# Side-chain changes in a minibinder against thioredoxin

Target, thioredoxin: MLRTNLTHILSEQEHAKLLQENENVMVCCGRMGPMCIPVYEVMEELENEYPHVKFADMEFDIPDARVIRDLPECRNFAGLPFVVYYKNGKVVKATSSIQSRDQITSILDQYFGQEVKETATK

Starting binder: GDEELSPEERSLYFRFEDATFSVILERAKKGDPDAQEAYRVLMENPELRQEFFREFRREFLAAGGEMTPEITPEDVEPAARRFYRRFLRRLQ

Computed backbone of the complex, before any changes:
Amino acid sequence: MLRTNLTHILSEQEHAKLLQENENVMVCCGRMGPMCIPVYEVMEELENEYPHVKFADMEFDIPDARVIRDLPECRNFAGLPFVVYYKNGKVVKATSSIQSRDQITSILDQYFGQEVKETATK
Amino acid sequence: GDEELSPEERSLYFRFEDATFSVILERAKKGDPDAQEAYRVLMENPELRQEFFREFRREFLAAGGEMTPEITPEDVEPAARRFYRRFLRRLQ
């Protein structure tokens, strides 16, 4: 289990359930290494800014992480973490290696929109 | 070269990247200005980061380095320090 404050996906079943229950999901699949830790930290910070996005991690080396490792979108990735963005259970973006806060928020804004805003009308 | 890496080869490459980035991070925390600049460049520039690791991997292997599951920051540190200084100078 990764040493983060994020939701941990520990199995293929938990991965599927998380995708069923949440429209917008960002999963960071990695290790406790120097290329992954900054991404987990950014995700923890962003939870309050993006309440419409579910953030989670998954340990790269567990057998069930094949649900990410074997994705066609990740086939040629050359660095950890593997980060996958899902909308309605379907991959809309995947990235490899360390990402800055700005790189992550750009993707979140593009595919999931900015933080939830109340409409002026009901 | 990178088209069809086995899972084991890919995992070794990830350990090499971790070892290398650990050198940069630890030296930056100790106040090394070249390491601090390397960290910033790699964080902000995905294309340069990809080029950095591709070139350093090639150089490390050509000098007789080995990518093993036990690779440590100490194994790569002298070569990594020379490389990131040279890499940064080329950007100027």

Every structure and effect described here is a computational prediction, and none has been confirmed by experiment.

## The binder's first helix and the target surface around P34

The first mutant carries S22G and scores far above the starting design. Binder position 22, in the first helix, only grazes target P34, whether it holds serine or glycine. The gains appear further back along the helix: binder R15 now rests against target R31, while binder D18 meets target G33 and forms a hydrogen bond to the backbone of target M35. Glycine usually costs a helix some stability, but removing the side chain may let this one settle closer to the target. The S22G design becomes the baseline.

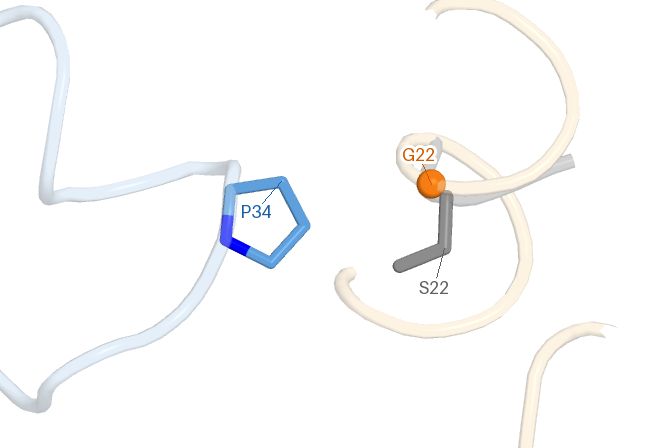
S22G beside target P34, with the old side chain in gray, the new residue in orange and the target in blue. Dashes in these pictures mark polar contacts in a single prediction; only those that persist from model to model count as bonds in the text.

With D18E, predicted affinity decreases sharply. In the baseline, the aspartate fits against target G33, P34 and M35 and bonds to the M35 backbone. Glutamate loses that bond and only skims the surface, and binder R15 comes away from target R31. Both side chains carry the same charge, so the likely problem is reach: an extra methylene group moves the carboxylate out of position. D18 stays.

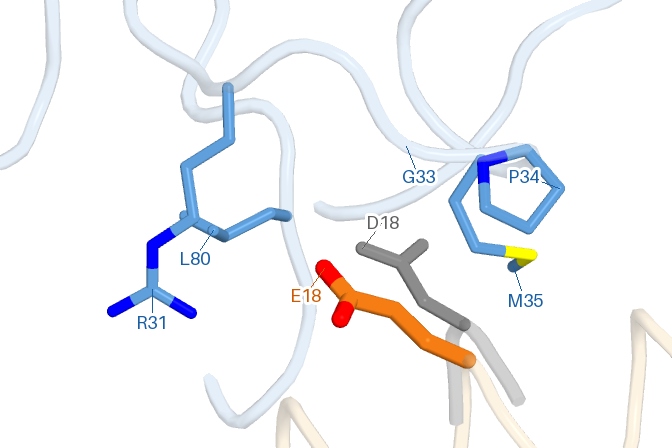
D18E among target R31, G33, P34, M35 and L80.

Y13I leaves predicted affinity essentially unchanged. The binder's tyrosine lies against target A78, whereas isoleucine makes no consistent contact with the target. A contact can be visible in a model yet apparently contribute little, as this one does. The baseline keeps Y13.

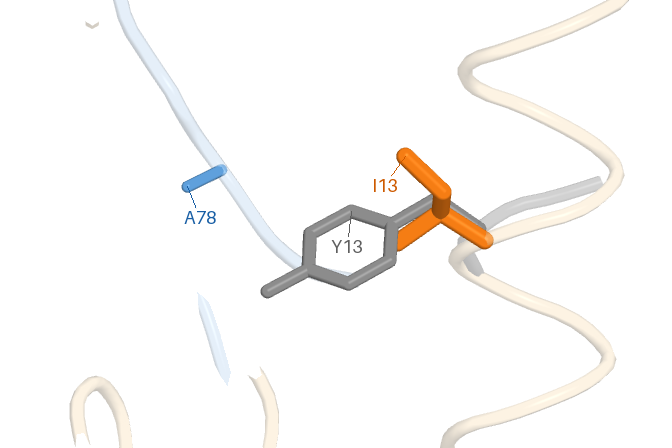
Y13I next to target A78.

The mutant combining F14I and D18V scores far below the baseline. Binder F14 normally sits in a largely nonpolar patch formed by target F60, A78, G79, L80 and F82, while D18 bonds to the target backbone. The mutant cannot be placed reliably on the target, so its contacts cannot be read. Losing both an aromatic ring and a hydrogen-bond acceptor is plausibly costly, but their shares cannot be separated here. Neither change is kept.

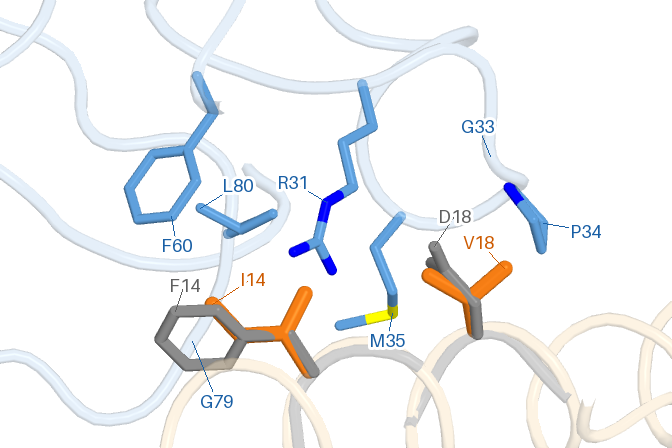
F14I and D18V laid onto the baseline's pose, with target R31, G33, P34, M35, F60, G79 and L80.

Made together, S11D and L25I give a design that is predicted to bind more tightly. At binder position 11, hydrogen bonding to target R31 gives way to a salt bridge, although the new negative charge also lies near target D61. Binder I25 only brushes target P34, as leucine did. Elsewhere, binder R10, F14 and R15 lose their packing against target F82, A78 and R31, respectively. The salt bridge is an attractive explanation, but neither change is tested alone. Both enter the baseline, joining S22G.

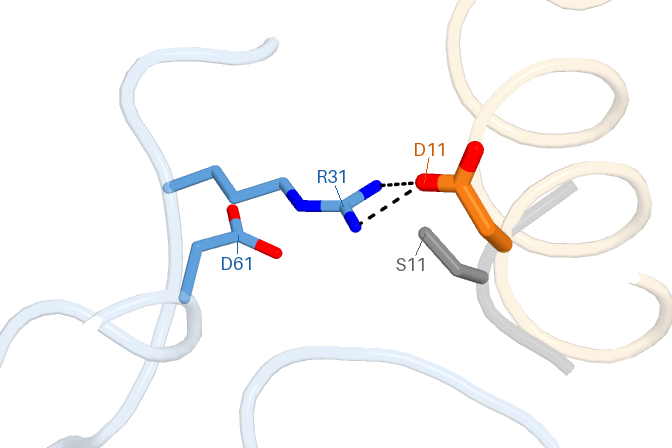
S11D with target R31 and D61.

## The target's S97–I98 and A78–L80 loops

R49M, in the binder's third helix, scores below the new baseline. Arginine does two jobs here: it lies against target I98, and it hydrogen-bonds to target S97 and the I98 backbone. Methionine preserves only the packing. Binder F14 regains target A78 and binder P46 reaches target Q103, but these additions do not seem to make up for the missing bonds. R49 is retained.

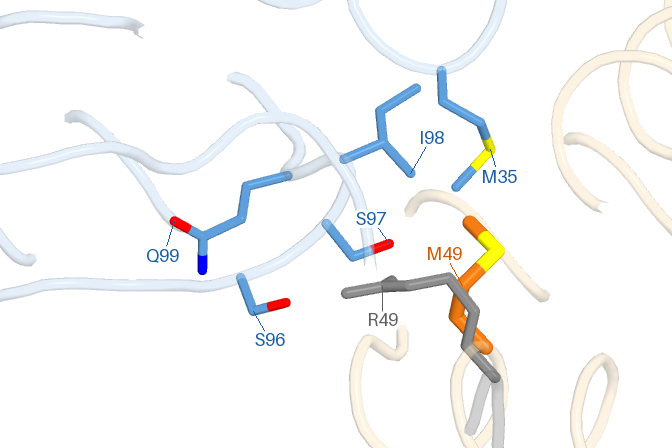
R49M near target M35 and the stretch from S96 to Q99.

Back on the first helix, the E17T mutant is predicted to bind much more weakly and is set aside. Binder E17 has only glancing contact with target M35, A78 and G79, and threonine keeps just the touch on M35. More telling is the neighboring binder residue, D18, which loses both target G33 and its bond to the M35 backbone, even as binder F14 picks up target A78. Threonine branches close to the main chain and is poorly suited to helices, so it may disturb how this segment presents D18.

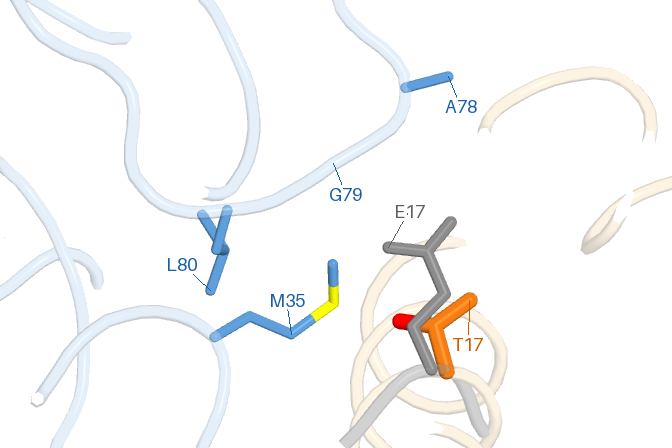
E17T with target M35, A78, G79 and L80.

Predicted affinity decreases with F14Q. The baseline's phenylalanine spans target F60, G79, L80 and F82. Glutamine keeps only L80, lying against it and forming a hydrogen bond to its backbone. The new bond appears to be incomplete compensation for the nonpolar surface that the ring covered, and F14 stays.

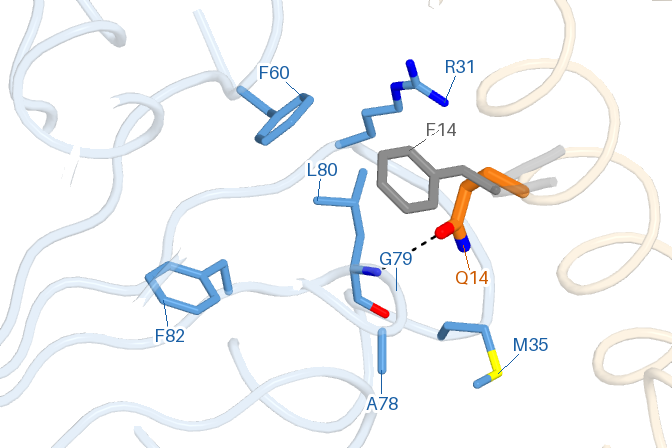
F14Q amid target residues including F60, G79, L80 and F82.

F14S, at the same position, scores far below the baseline. Serine reaches target R31, A78 and L80 only marginally, and binder D18 slips off target G33. Serine offers neither the ring's packing nor glutamine's backbone bond, which may be why the penalty is larger. The baseline is unchanged.

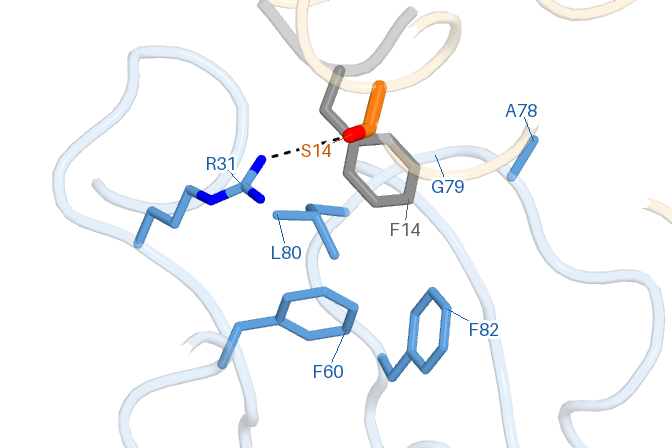
F14S with target R31, F60, A78, G79, L80 and F82.

## The target's G33–M35 loop and the surfaces flanking it

When G1L is paired with D18F, predicted affinity decreases steeply. At the binder's N terminus, a backbone-to-backbone hydrogen bond with target N76 disappears. Binder F18 spreads over target R31, G33, P34, M35 and L80, but its ring cannot make aspartate's bond to the M35 backbone. Binder R10 and F14 also gain packing, so more contact need not mean a better design. The lost D18 bond echoes D18E, though G1L may contribute too. Both changes are dropped.

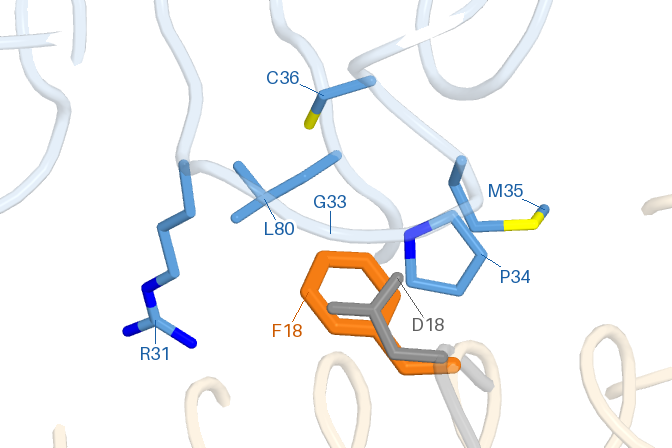
D18F with target R31, G33, P34, M35, C36 and L80.

The F14L mutant is predicted to bind far more weakly than the baseline. Leucine still meets target G79 and L80 but no longer reaches target F60 or F82. Being hydrophobic is evidently insufficient: the patch seems to favor a broad, flat ring that can engage its own aromatic residues. Leucine also lacks the backbone bond that glutamine offered in exchange. F14 remains.

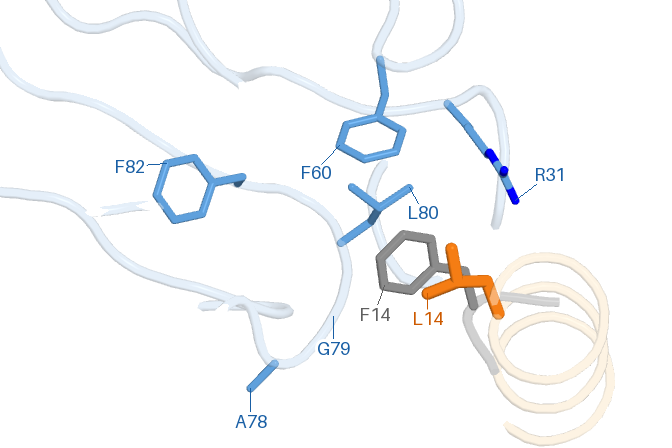
F14L beside target residues including F60, G79, L80 and F82.

R49S scores below the baseline and is not adopted. The short serine makes only faint contact with target S97 and I98, giving up arginine's hydrogen bonds and packing alike. The wider interface shifts too: binder M43 leaves target S100 and binder D18 leaves target G33, while binder R10 and F14 gain contacts and binder D11 moves away from target D61. As with methionine, losing the polar hold on the S97–I98 loop is a reasonable explanation.

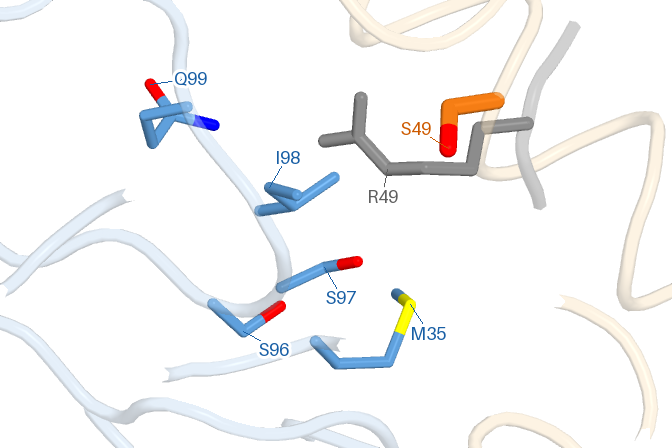
R49S with target M35, S96, S97, I98 and Q99.

D18W brings a large decrease in predicted affinity. Tryptophan covers target R31, G33, P34, M35 and L80 without bonding to the M35 backbone. Its bulk may also push the binder out of position, since binder F21 loses target P34 and binder F53 loses target M35. New hydrogen bonds from binder R10 to the backbone of target C74 and F77 do not rescue the design. With no second change involved, this mutant shows the cost of a large aromatic replacement more cleanly than the D18F pair. D18 is kept.

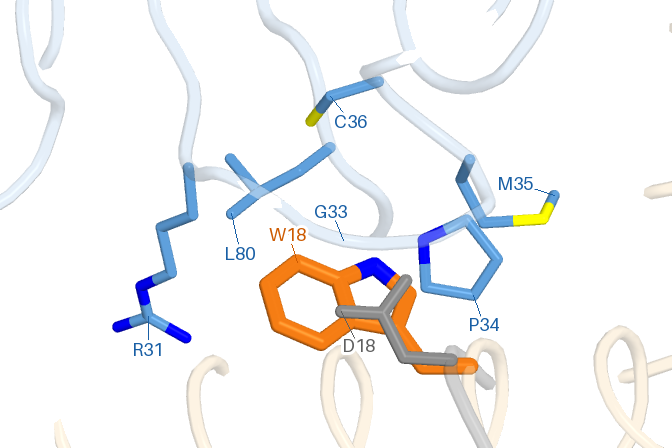
D18W among target R31, G33, P34, M35, C36 and L80.

With R49Q, the design is predicted to bind more weakly. Glutamine reproduces much of arginine's role, including packing against target I98 and bonding to its backbone, and the incidental contacts gained with methionine reappear. What is missing is the hydrogen bond to target S97. Methionine, serine and glutamine all lose this bond, which suggests that it matters, although all of them also remove a positive charge. The baseline retains R49.

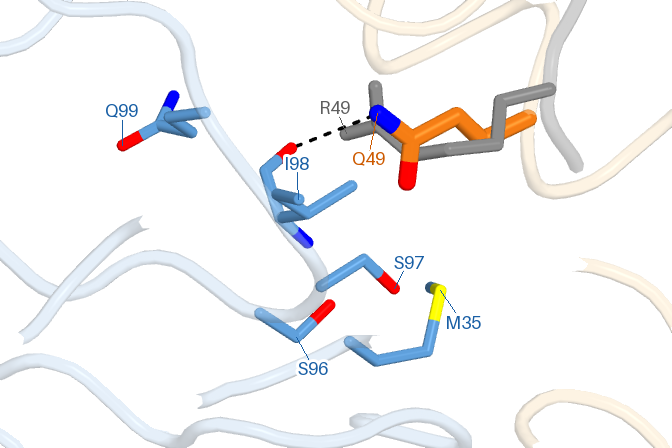
R49Q alongside target M35 and S96 through Q99.

## The first helix's contacts at target R31 and A78

The mutant carrying G1H and D11E scores far below the baseline. Histidine loses the backbone bond that binder G1 made with target N76. Binder E11 keeps the salt bridge to target R31 and remains near target D61. Beyond these sites, binder L5 and R10 gain contacts with target A78, C74 and R75, while binder D18 loses target G33 and its bond to target M35. A longer acid might shift the helix as it maintains the salt bridge, but the effect cannot be assigned to either change. Neither is carried forward.

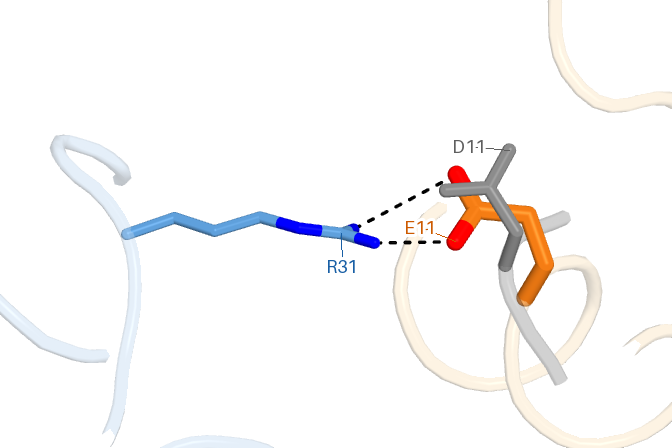
D11E next to target R31.

Predicted affinity increases with E17Q. Where glutamate only skirted target M35, A78 and G79, glutamine forms a hydrogen bond to the A78 backbone, and binder F14 settles against A78 again. The two side chains are similar in size, but glutamine's amide can donate a hydrogen bond to a backbone carbonyl, which a charged carboxylate cannot. That probably explains the gain, especially as binder D18 keeps the contacts it lost with E17T. E17Q joins the baseline.

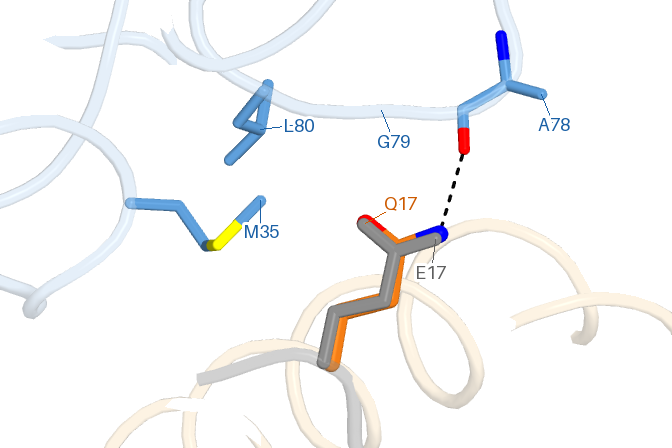
E17Q with target M35, A78, G79 and L80.

Against this updated baseline, the combination of F14L and R49S is predicted to bind much more weakly. Binder L14 touches target R31, F60, G79 and L80 but loses A78 and F82, and binder S49 is left with a slight touch on target S97. Binder D18 loses target G33 and its bond to target M35, while binder R10 approaches the similarly charged target R69. Each change was unfavorable alone on the previous baseline, so both probably contribute. Neither is kept.

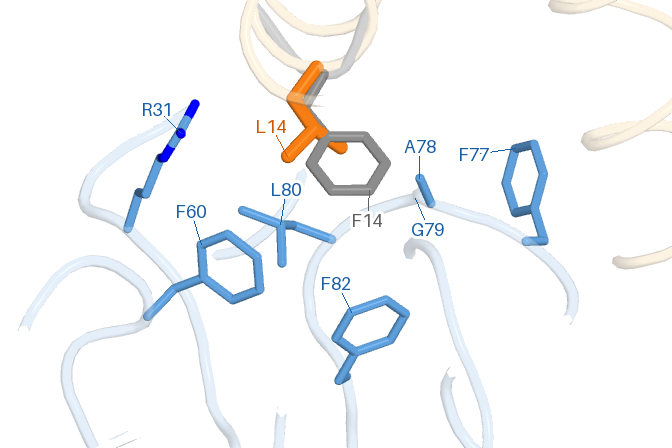
F14L in the double mutant, with target R31, F60, F77 through L80, and F82.

## The whole interface

The best design in the series carries S11D, E17Q, S22G and L25I. It scores far above the starting design, and its interface is modelled with confidence.

Its sequence: GDEELSPEERDLYFRFQDATFGVIIERAKKGDPDAQEAYRVLMENPELRQEFFREFRREFLAAGGEMTPEITPEDVEPAARRFYRRFLRRLQ

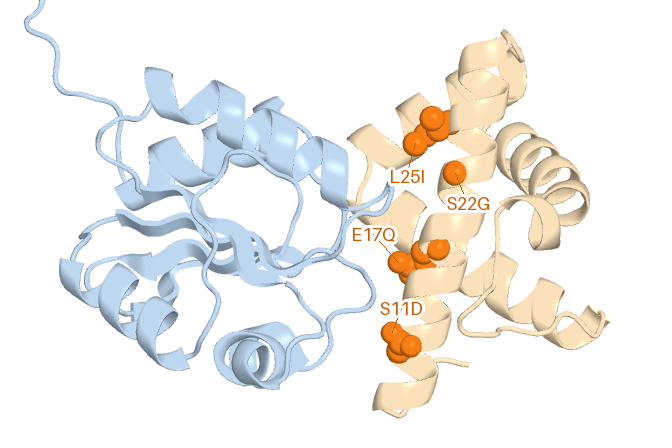
The whole final complex, with the target in pale blue, the binder in pale orange and the side chains that differ from the start as orange spheres.

The predictions favor a first helix that combines aromatic packing with well-placed hydrogen bonds to thioredoxin's exposed backbone. At binder position 14 they favor phenylalanine, which spans target F60, A78, G79, L80 and F82. At position 18 they favor aspartate, which fits beside target G33 and P34 and bonds to the M35 backbone. Glutamine at 17 adds a bond to the backbone of target A78, and glycine is preferred to serine at 22, apparently because it lets D18 engage. Aspartate at 11, facing target R31, is favored together with isoleucine at 25, though their separate contributions are unknown.

On the binder's third helix, arginine at 49 is the preferred partner for target S97 and I98, offering both a long stem and a hydrogen-bonding tip. Binder F21, M43 and F53 supply nonpolar packing around target P34, M35 and I98, but they are never varied, so their importance is untested. Binder position 13 tolerates isoleucine in place of tyrosine.

The predictions argue against aliphatic or polar replacements for F14, longer or bulkier residues at 18, threonine at 17, and shorter, neutral side chains at 49. They also favor preserving D18's bond to the target backbone over adding contacts elsewhere: every mutant seen to lose that bond scores far below its baseline, even when D18 itself is unchanged.